A helical minibinder for the Rev1 BRCT domain

The starting design is a 64-residue minibinder that lays two helices against the BRCT domain of Rev1, a DNA repair protein from Schizosaccharomyces pombe. All structures are predictions, and each mutation's effect is inferred by computation rather than measured.

Target: SKSDLFHGLAIAINGYTKPSYTELRQMIVSNGGTFIQYVDGKTSISYLVCSFLTPSKARQWKHQKVVKPEWIVDCIKQKKILPWINYRT

Starting design: NRRAELLRKERHFTAEQNRTMREMREHVEAQGPGAVSRADFERGLAEMRAVIAEFNAEMRRLAQ

Computed backbone of the complex, before any changes:
């Protein structure tokens, strides 16, 4: 569907996901979000999607909102931005 | 220098994705048999390799 659900949100994906990387990217963009492919120390993002978090990645992203792929899916199903903390990876 | 910056981004992105793929393999192996389907895992790896190729191609185009 075409919507503005994720308008103003910059969302990145890391690692293996289900739905797949390609599917999630399309879901984000189709719903008005900005997909961020390259993340470094200068890149500002709203959410980072990943299925699991290693200790190294947990330290690297300690200040990021890191969520499971299900957050994207459920937000779309319910047509609203659900509280991310319930999906924290 | 723009060209050098773009090549640095290419190398950094590739290195980070390679690290992620290694971590994914280790995580899946630690989960034991049947926790993640072989097909789903291999599809995930193939997608990550395609993402690397796409990004590298873009960096080379911008550096021209």
């Amino acid at each position: 569907s075409k919507s503005d659900l994720f308008h103003g949100l910059a969302i990145a994906i890391n690692g293996y996901t289900k739905p797949s990387y390609t599917e999630l990217r399309q879901m984000i963009v189709s719903n008005g979000g900005t997909f961020i492919q390259y993340v470094d120390g200068k890149t500002s993002i709203s959410y980072l999607v990943c299925s699991f978090l290693t200790p190294s990645k947990a330290r690297q992203w300690k200040h990021q909102k890191v969520v499971k792929p299900e957050w994207i899916v459920d937000c779309i199903k319910q047509k609203k931005i659900l509280p991310w903390i319930n999906y924290r990876t | 220098n723009r060209r050098a910056e773009l090549l640095r981004k290419e190398r950094h992105f590739t290195a980070e994705q390679n690290r992620t793929m290694r971590e994914m393999r280790e995580h899946v192996e630690a989960q034991g048999p049947g926790a993640v389907s072989r097909a789903d895992f291999e599809r995930g790896l193939a997608e990550m390799r395609a993402v690397i190729a796409e990004f590298n191609a873009e960096m080379r185009r911008l550096a021209q």

The first helix runs from target Gln37 and Tyr38 past target Lys57 to target Phe52. The second returns across target Tyr16 and Tyr21. Each round mutates the template, the best binder so far, which changes only when a variant outperforms it. Residues belong to the binder unless marked as the target's.

Problem 1. Phe13 rests against target Gln37 and Tyr38. What does Phe13→Tyr do?

Solution. It underperforms badly in silico, with no reliable binding pose. The added hydroxyl may be hard to accommodate in this template.

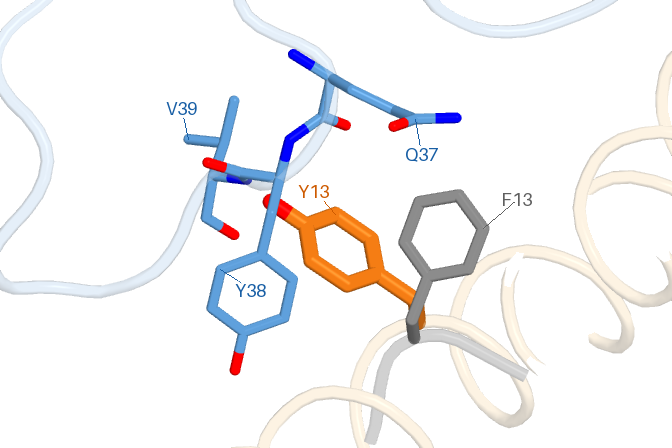
Phe13→Tyr overlaid on the template's pose, with the old side chain gray, the new one orange, and target Gln37, Tyr38 and Val39 blue. These views use one predicted model apiece and draw its polar contacts as dashes; the description keeps to bonds found in a majority of the models.

Problem 2. Gly44, in the second helix, only grazes target Tyr16. How does Gly44→Asn fare?

Solution. The variant falls far below the template and cannot be placed with confidence. A polar amide may be a poor partner for the target's ring.

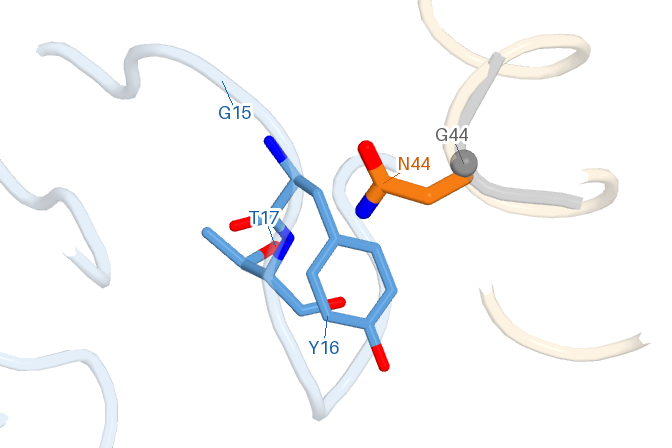
Gly44→Asn overlaid on the template's pose near target Gly15, Tyr16 and Thr17.

Problem 3. Phe13 touches target Gln37 and Tyr38, Thr20 hydrogen-bonds to target Asn14 and Lys57, and Glu54 forms a salt bridge with target Arg25. What follows from Phe13→Tyr + Thr20→Ile + Glu54→Gln?

Solution. Together they greatly underperform, leaving the pose uncertain. Removing a hydroxyl and a charge could contribute, but Phe13→Tyr was already damaging alone.

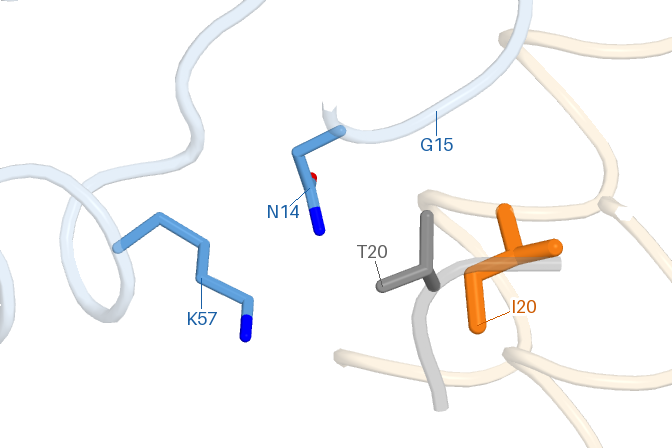
Thr20→Ile beside target Asn14, Gly15 and Lys57.

Problem 4. Ser37, in the loop, has no lasting target contact. Does Ser37→Glu matter?

Solution. It underperforms. Glutamate finds no steady partner either, so the contacts do not explain the loss.

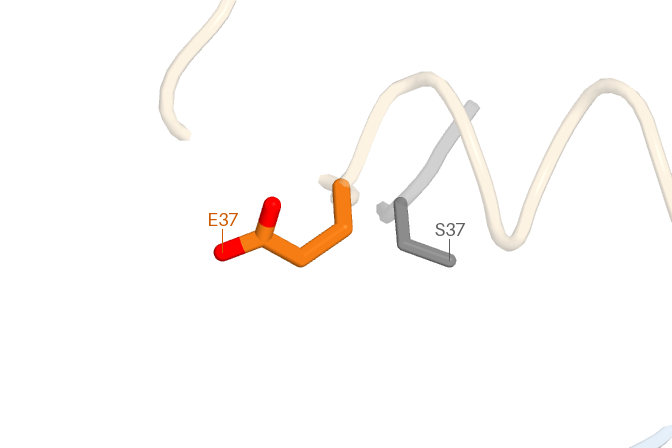
Ser37→Glu, with no target residue near enough to draw.

Problem 5. Phe13 meets target Gln37 and Tyr38, Met24 covers target Gly15, Tyr16 and Phe52, and loop residue Val36 has no stable contact. What about Phe13→Asp + Met24→His + Val36→Ala?

Solution. The drop in silico is large, and no dependable pose emerges. Losing two hydrophobic contact residues is a plausible cause, though no single mutation can be blamed.

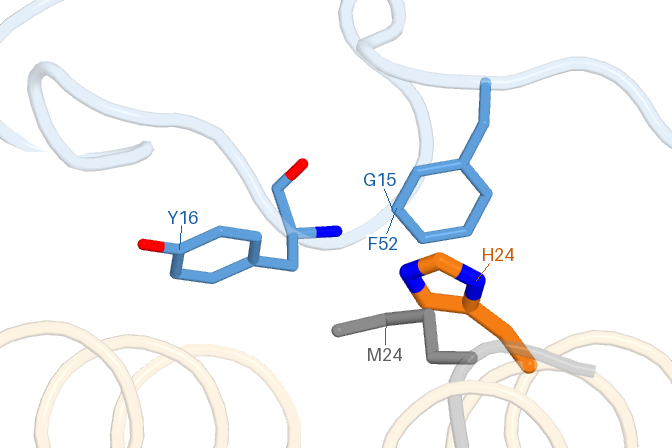
Met24→His overlaid on the template's pose near target Gly15, Tyr16 and Phe52.

Problem 6. Val51, in the second helix, leans on target Tyr21. What does Val51→Ile do?

Solution. It outperforms and becomes the template. Isoleucine touches the same ring, probably filling the space better with its extra carbon. Elsewhere, Arg19 no longer holds its positive charge near target Lys57.

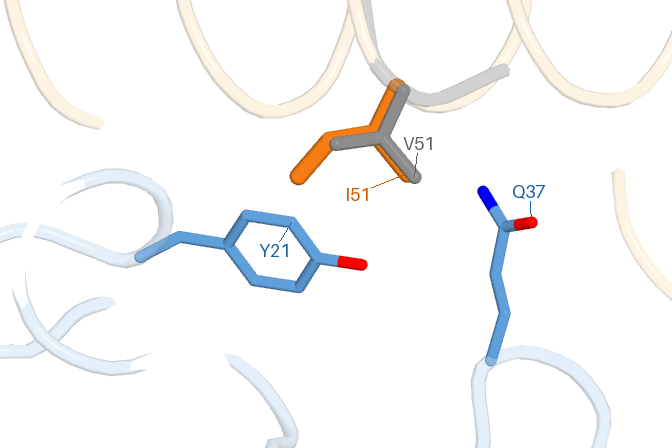
Val51→Ile beside target Tyr21 and Gln37.

Problem 7. Phe13 still lies against target Gln37 and Tyr38. How does Phe13→Tyr fare with Ile51 present?

Solution. Again it underperforms heavily, without a trustworthy pose. Ile51 alone evidently does not make the hydroxyl acceptable.

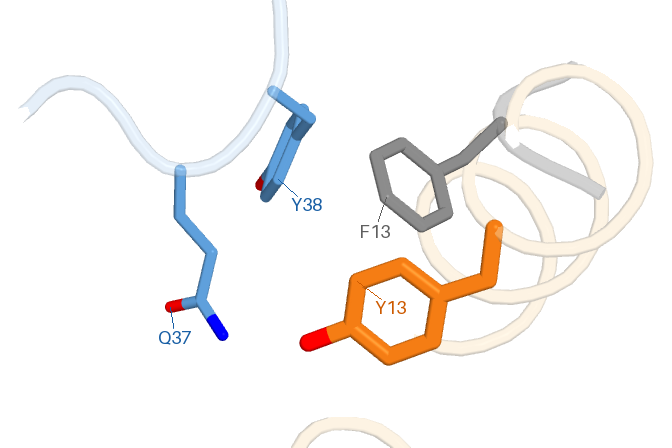
Phe13→Tyr beside target Gln37 and Tyr38.

Problem 8. Met24, in the first helix, contacts target Tyr16 and Phe52. What follows from Met24→Asp?

Solution. The variant outperforms by a wide margin and is carried forward. Asp24 still touches target Phe52, hydrogen-bonds to the backbone of target Tyr16, and forms a salt bridge with target Lys57. Its carboxylate seems to satisfy polar groups that methionine could not. Nearby, Glu16 gains a hydrogen bond to target Gln60, and Thr20 switches from target Lys57 to target Asn14.

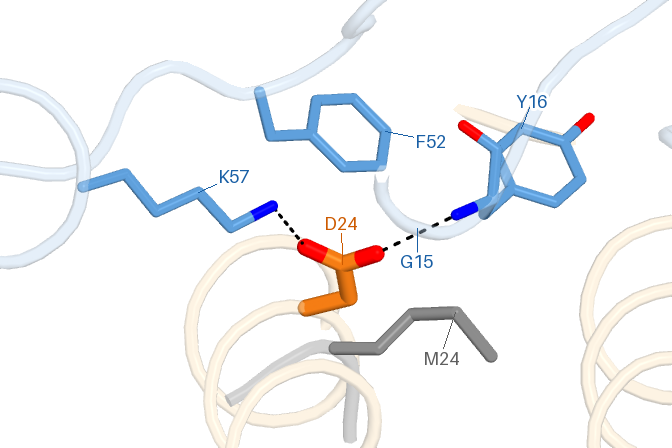
Met24→Asp among target Gly15, Tyr16, Phe52 and Lys57.

Problem 9. Leu6, early in the first helix, makes no sustained target contact. Does Leu6→Ala matter?

Solution. It roughly ties with the template, probably because neither side chain engages the target. Leu6 stays.

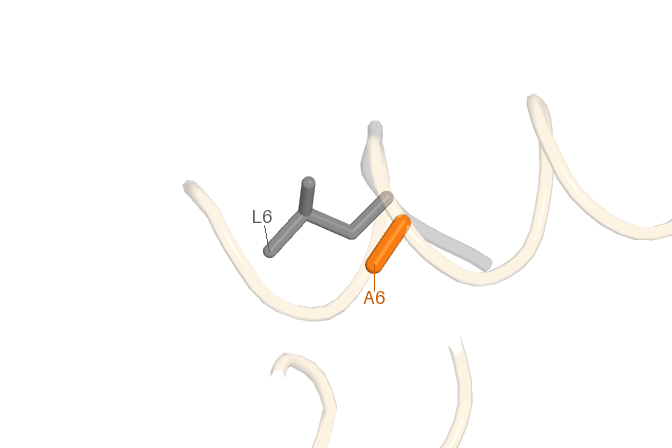
Leu6→Ala, with no target residue near enough to draw.

Problem 10. Phe55, in the second helix, presses against target Gln37 and Tyr38. How does Phe55→Ser fare?

Solution. Serine underperforms. It hydrogen-bonds to target Tyr38, which gains contact with Met59 but loses His12. The new bond apparently cannot replace the lost packing.

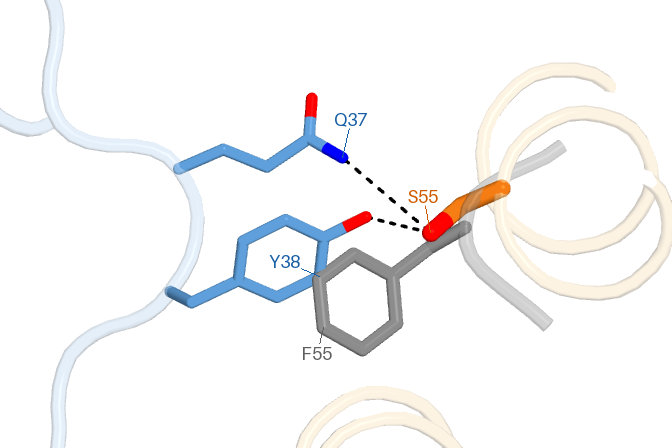
Phe55→Ser beside target Gln37 and Tyr38.

Problem 11. Lys9, in the first helix, lies along target Tyr38. What does Lys9→Leu do?

Solution. It underperforms severely, and the binder's placement becomes uncertain. Lysine's long, flexible, positively charged side chain may suit this ring better than branched leucine.

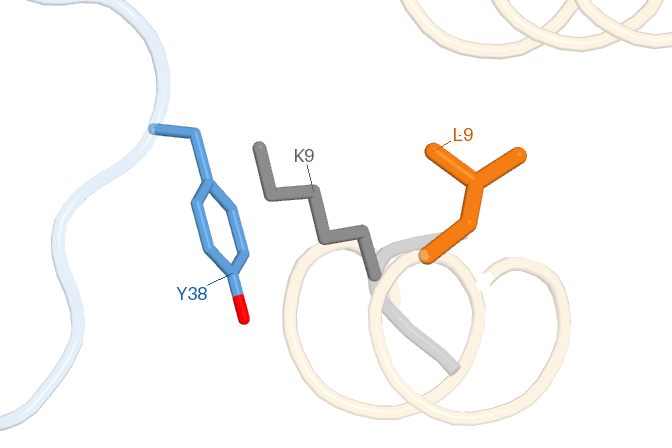
Lys9→Leu overlaid on the template's pose near target Tyr38.

Problem 12. Glu23, in the first helix, hydrogen-bonds to target Thr54 and Ser56. What about Glu23→Tyr?

Solution. The template outperforms it. Tyrosine touches target Ser56 but makes neither bond, suggesting that these hydroxyls prefer a carboxylate.

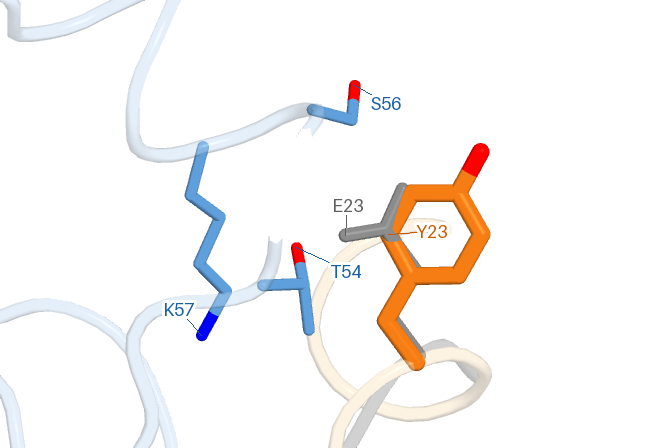
Glu23→Tyr beside target Thr54, Ser56 and Lys57.

Problem 13. His12 hydrogen-bonds to target Tyr38 and touches target Asp40, while His27 meets target Phe52 and Thr54. The binder's own Asp40 hydrogen-bonds to target Tyr16. What follows from His12→Asn + His27→Trp + Asp40→Tyr?

Solution. The combination underperforms in silico. Asn12 keeps the hydrogen bond but loses target Asp40, and Trp27 keeps both partners. Tyr40 rests on target Tyr16 and Lys18 without a hydrogen bond, and Glu47 loses its bond to the backbone of target Thr22. Any of these losses could contribute.

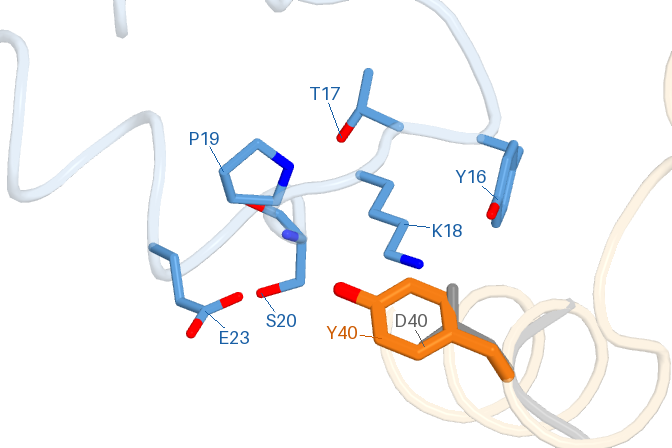
Asp40→Tyr near target Tyr16, Thr17 and Lys18.

Problem 14. Ile51 sits against target Tyr21. How does Ile51→Tyr fare?

Solution. It underperforms. Tyr51 keeps that contact and hydrogen-bonds to the backbone of target Gln37, but Phe13 loses touch with that residue. The site seems to suit something larger than valine yet smaller than tyrosine.

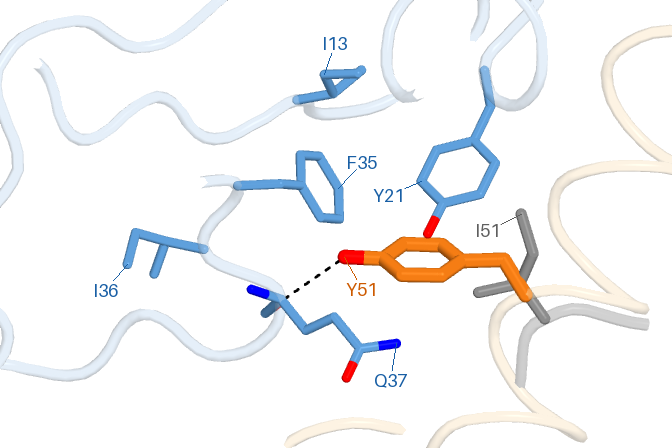
Ile51→Tyr near target Tyr21, Phe35 and Gln37.

Problem 15. Asp24 engages target Lys57, target Phe52 and the backbone of target Tyr16. What does Asp24→Ser do?

Solution. Performance in silico falls steeply. Serine retains only target Phe52, while Glu16 and Thr20 lose the bonds gained in round 8. Aspartate's advantage therefore probably comes from its carboxylate, beyond simply being small.

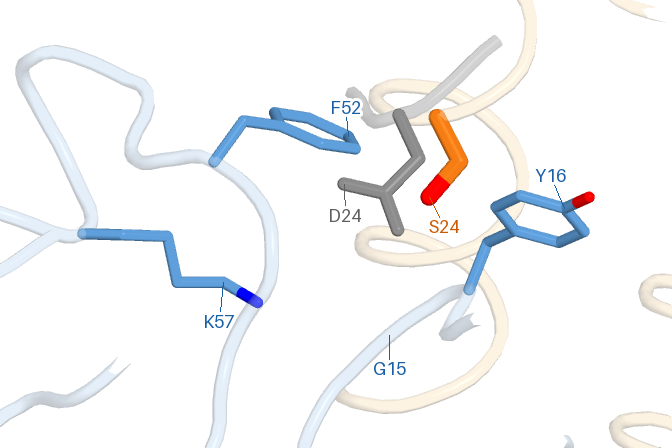
Asp24→Ser among target Gly15, Tyr16, Phe52 and Lys57.

Problem 16. Glu23 bonds to target Thr54 and Ser56. What about Glu23→Asp?

Solution. The two perform about equally, so Glu23 remains. The shorter acid keeps the hydrogen bond to target Thr54 and packs against it, which apparently suffices.

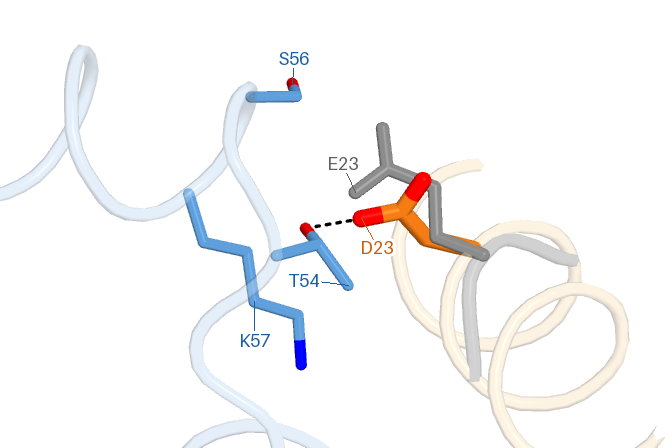
Glu23→Asp beside target Thr54, Ser56 and Lys57.

Problem 17. Phe13 contacts target Gln37 and Tyr38, Gly44 brushes target Tyr16, and Ala46 has no steady partner. What follows from Phe13→Tyr + Gly44→Trp + Ala46→Arg?

Solution. This set outperforms, and all three mutations enter the template. Tyr13 keeps its packing and adds a hydrogen bond to target Gln37. Trp44 covers target Gly15 and Tyr16 and bonds to that glycine's backbone, while Arg46 makes no lasting contact. Bonds from Glu23 to target Thr54 and from Glu47 to the backbone of target Tyr21 disappear.

Trp44 is a tempting explanation, and it suggests that size was not asparagine's problem in round 2. However, no variant isolates it, and the template has also gained Asp24 since Tyr13 last underperformed.

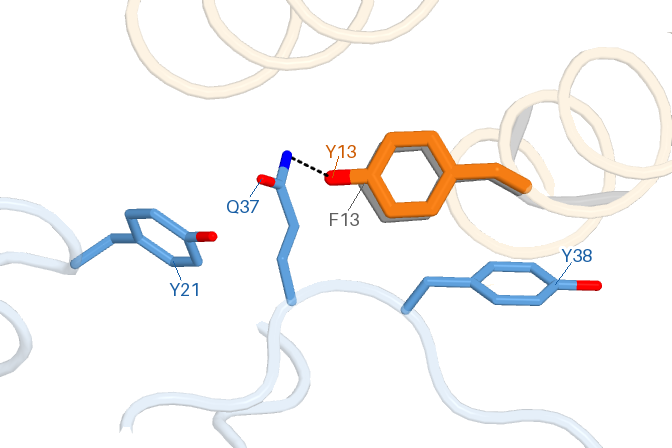
Phe13→Tyr beside target Tyr21, Gln37 and Tyr38.

Problem 18. Lys9, His12 and Phe55 all touch target Tyr38, with His12 hydrogen-bonding to it. How does Lys9→Tyr + His12→Val + Phe55→Tyr fare?

Solution. It underperforms. All three still touch the ring, but Val12 lacks the hydrogen bond and the contact with target Asp40, and Glu16 loses its bond to target Gln60. These polar losses may be responsible, though the mutations' effects cannot be separated.

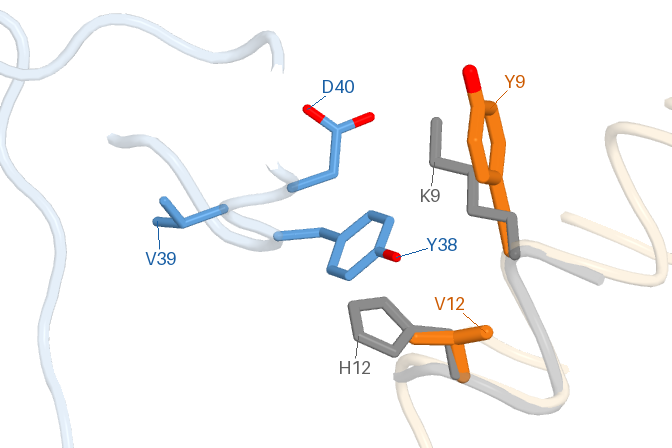
His12→Val and Lys9→Tyr beside target Tyr38, Val39 and Asp40.

Problem 19. Binder Asp40, in the second helix, touches and hydrogen-bonds to target Tyr16. What does Asp40→Met do?

Solution. It greatly underperforms and yields no reliable pose. Together with round 13, this suggests that the position needs a good hydrogen-bond acceptor more than bulk.

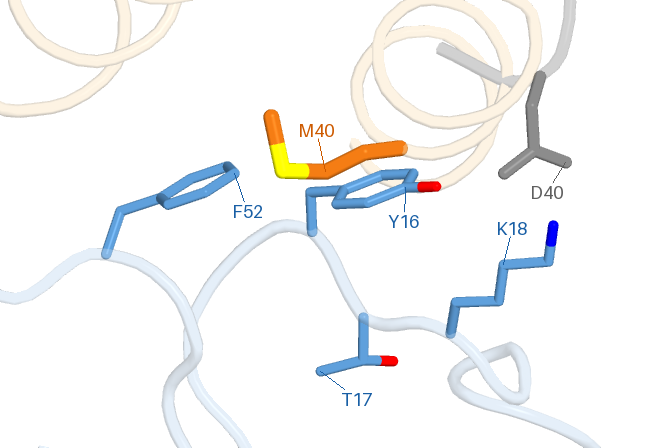
Asp40→Met overlaid on the template's pose near target Tyr16, Lys18 and Phe52.

The best design carries Phe13→Tyr + Met24→Asp + Gly44→Trp + Ala46→Arg + Val51→Ile. It far outperforms the start in silico, and its interface is predicted with confidence.

Final design: NRRAELLRKERHYTAEQNRTMREDREHVEAQGPGAVSRADFERWLREMRAIIAEFNAEMRRLAQ

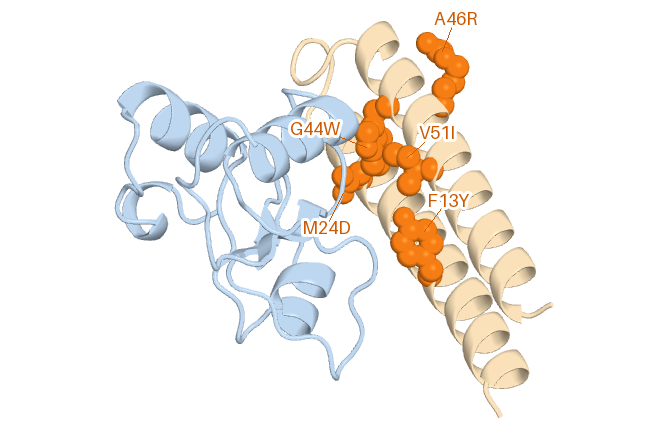
The whole final complex, with the target pale blue, the binder pale orange, and side chains that differ from the start as orange spheres.

The predictions favor acids at three binder positions. Asp24 has the clearest support, linking target Lys57 and the backbone of target Tyr16. Asp40 also bonds to that tyrosine, and either Glu or Asp serves at position 23, beside target Thr54 and Ser56.

For packing, they favor Ile51 against target Tyr21, and Lys9, His12, Phe55 and an aromatic residue 13 around target Tyr38. Tyr13 and Trp44 are supported only together with Arg46, in a template already carrying Asp24 and Ile51. The predictions argue against Tyr13 alone in the early templates, Asn44, Glu37, leucine at position 9, tyrosine at 51, serine at 55, and the neutral replacements tried for the three acids. A new hydrogen bond appears to offer little here when it costs established packing.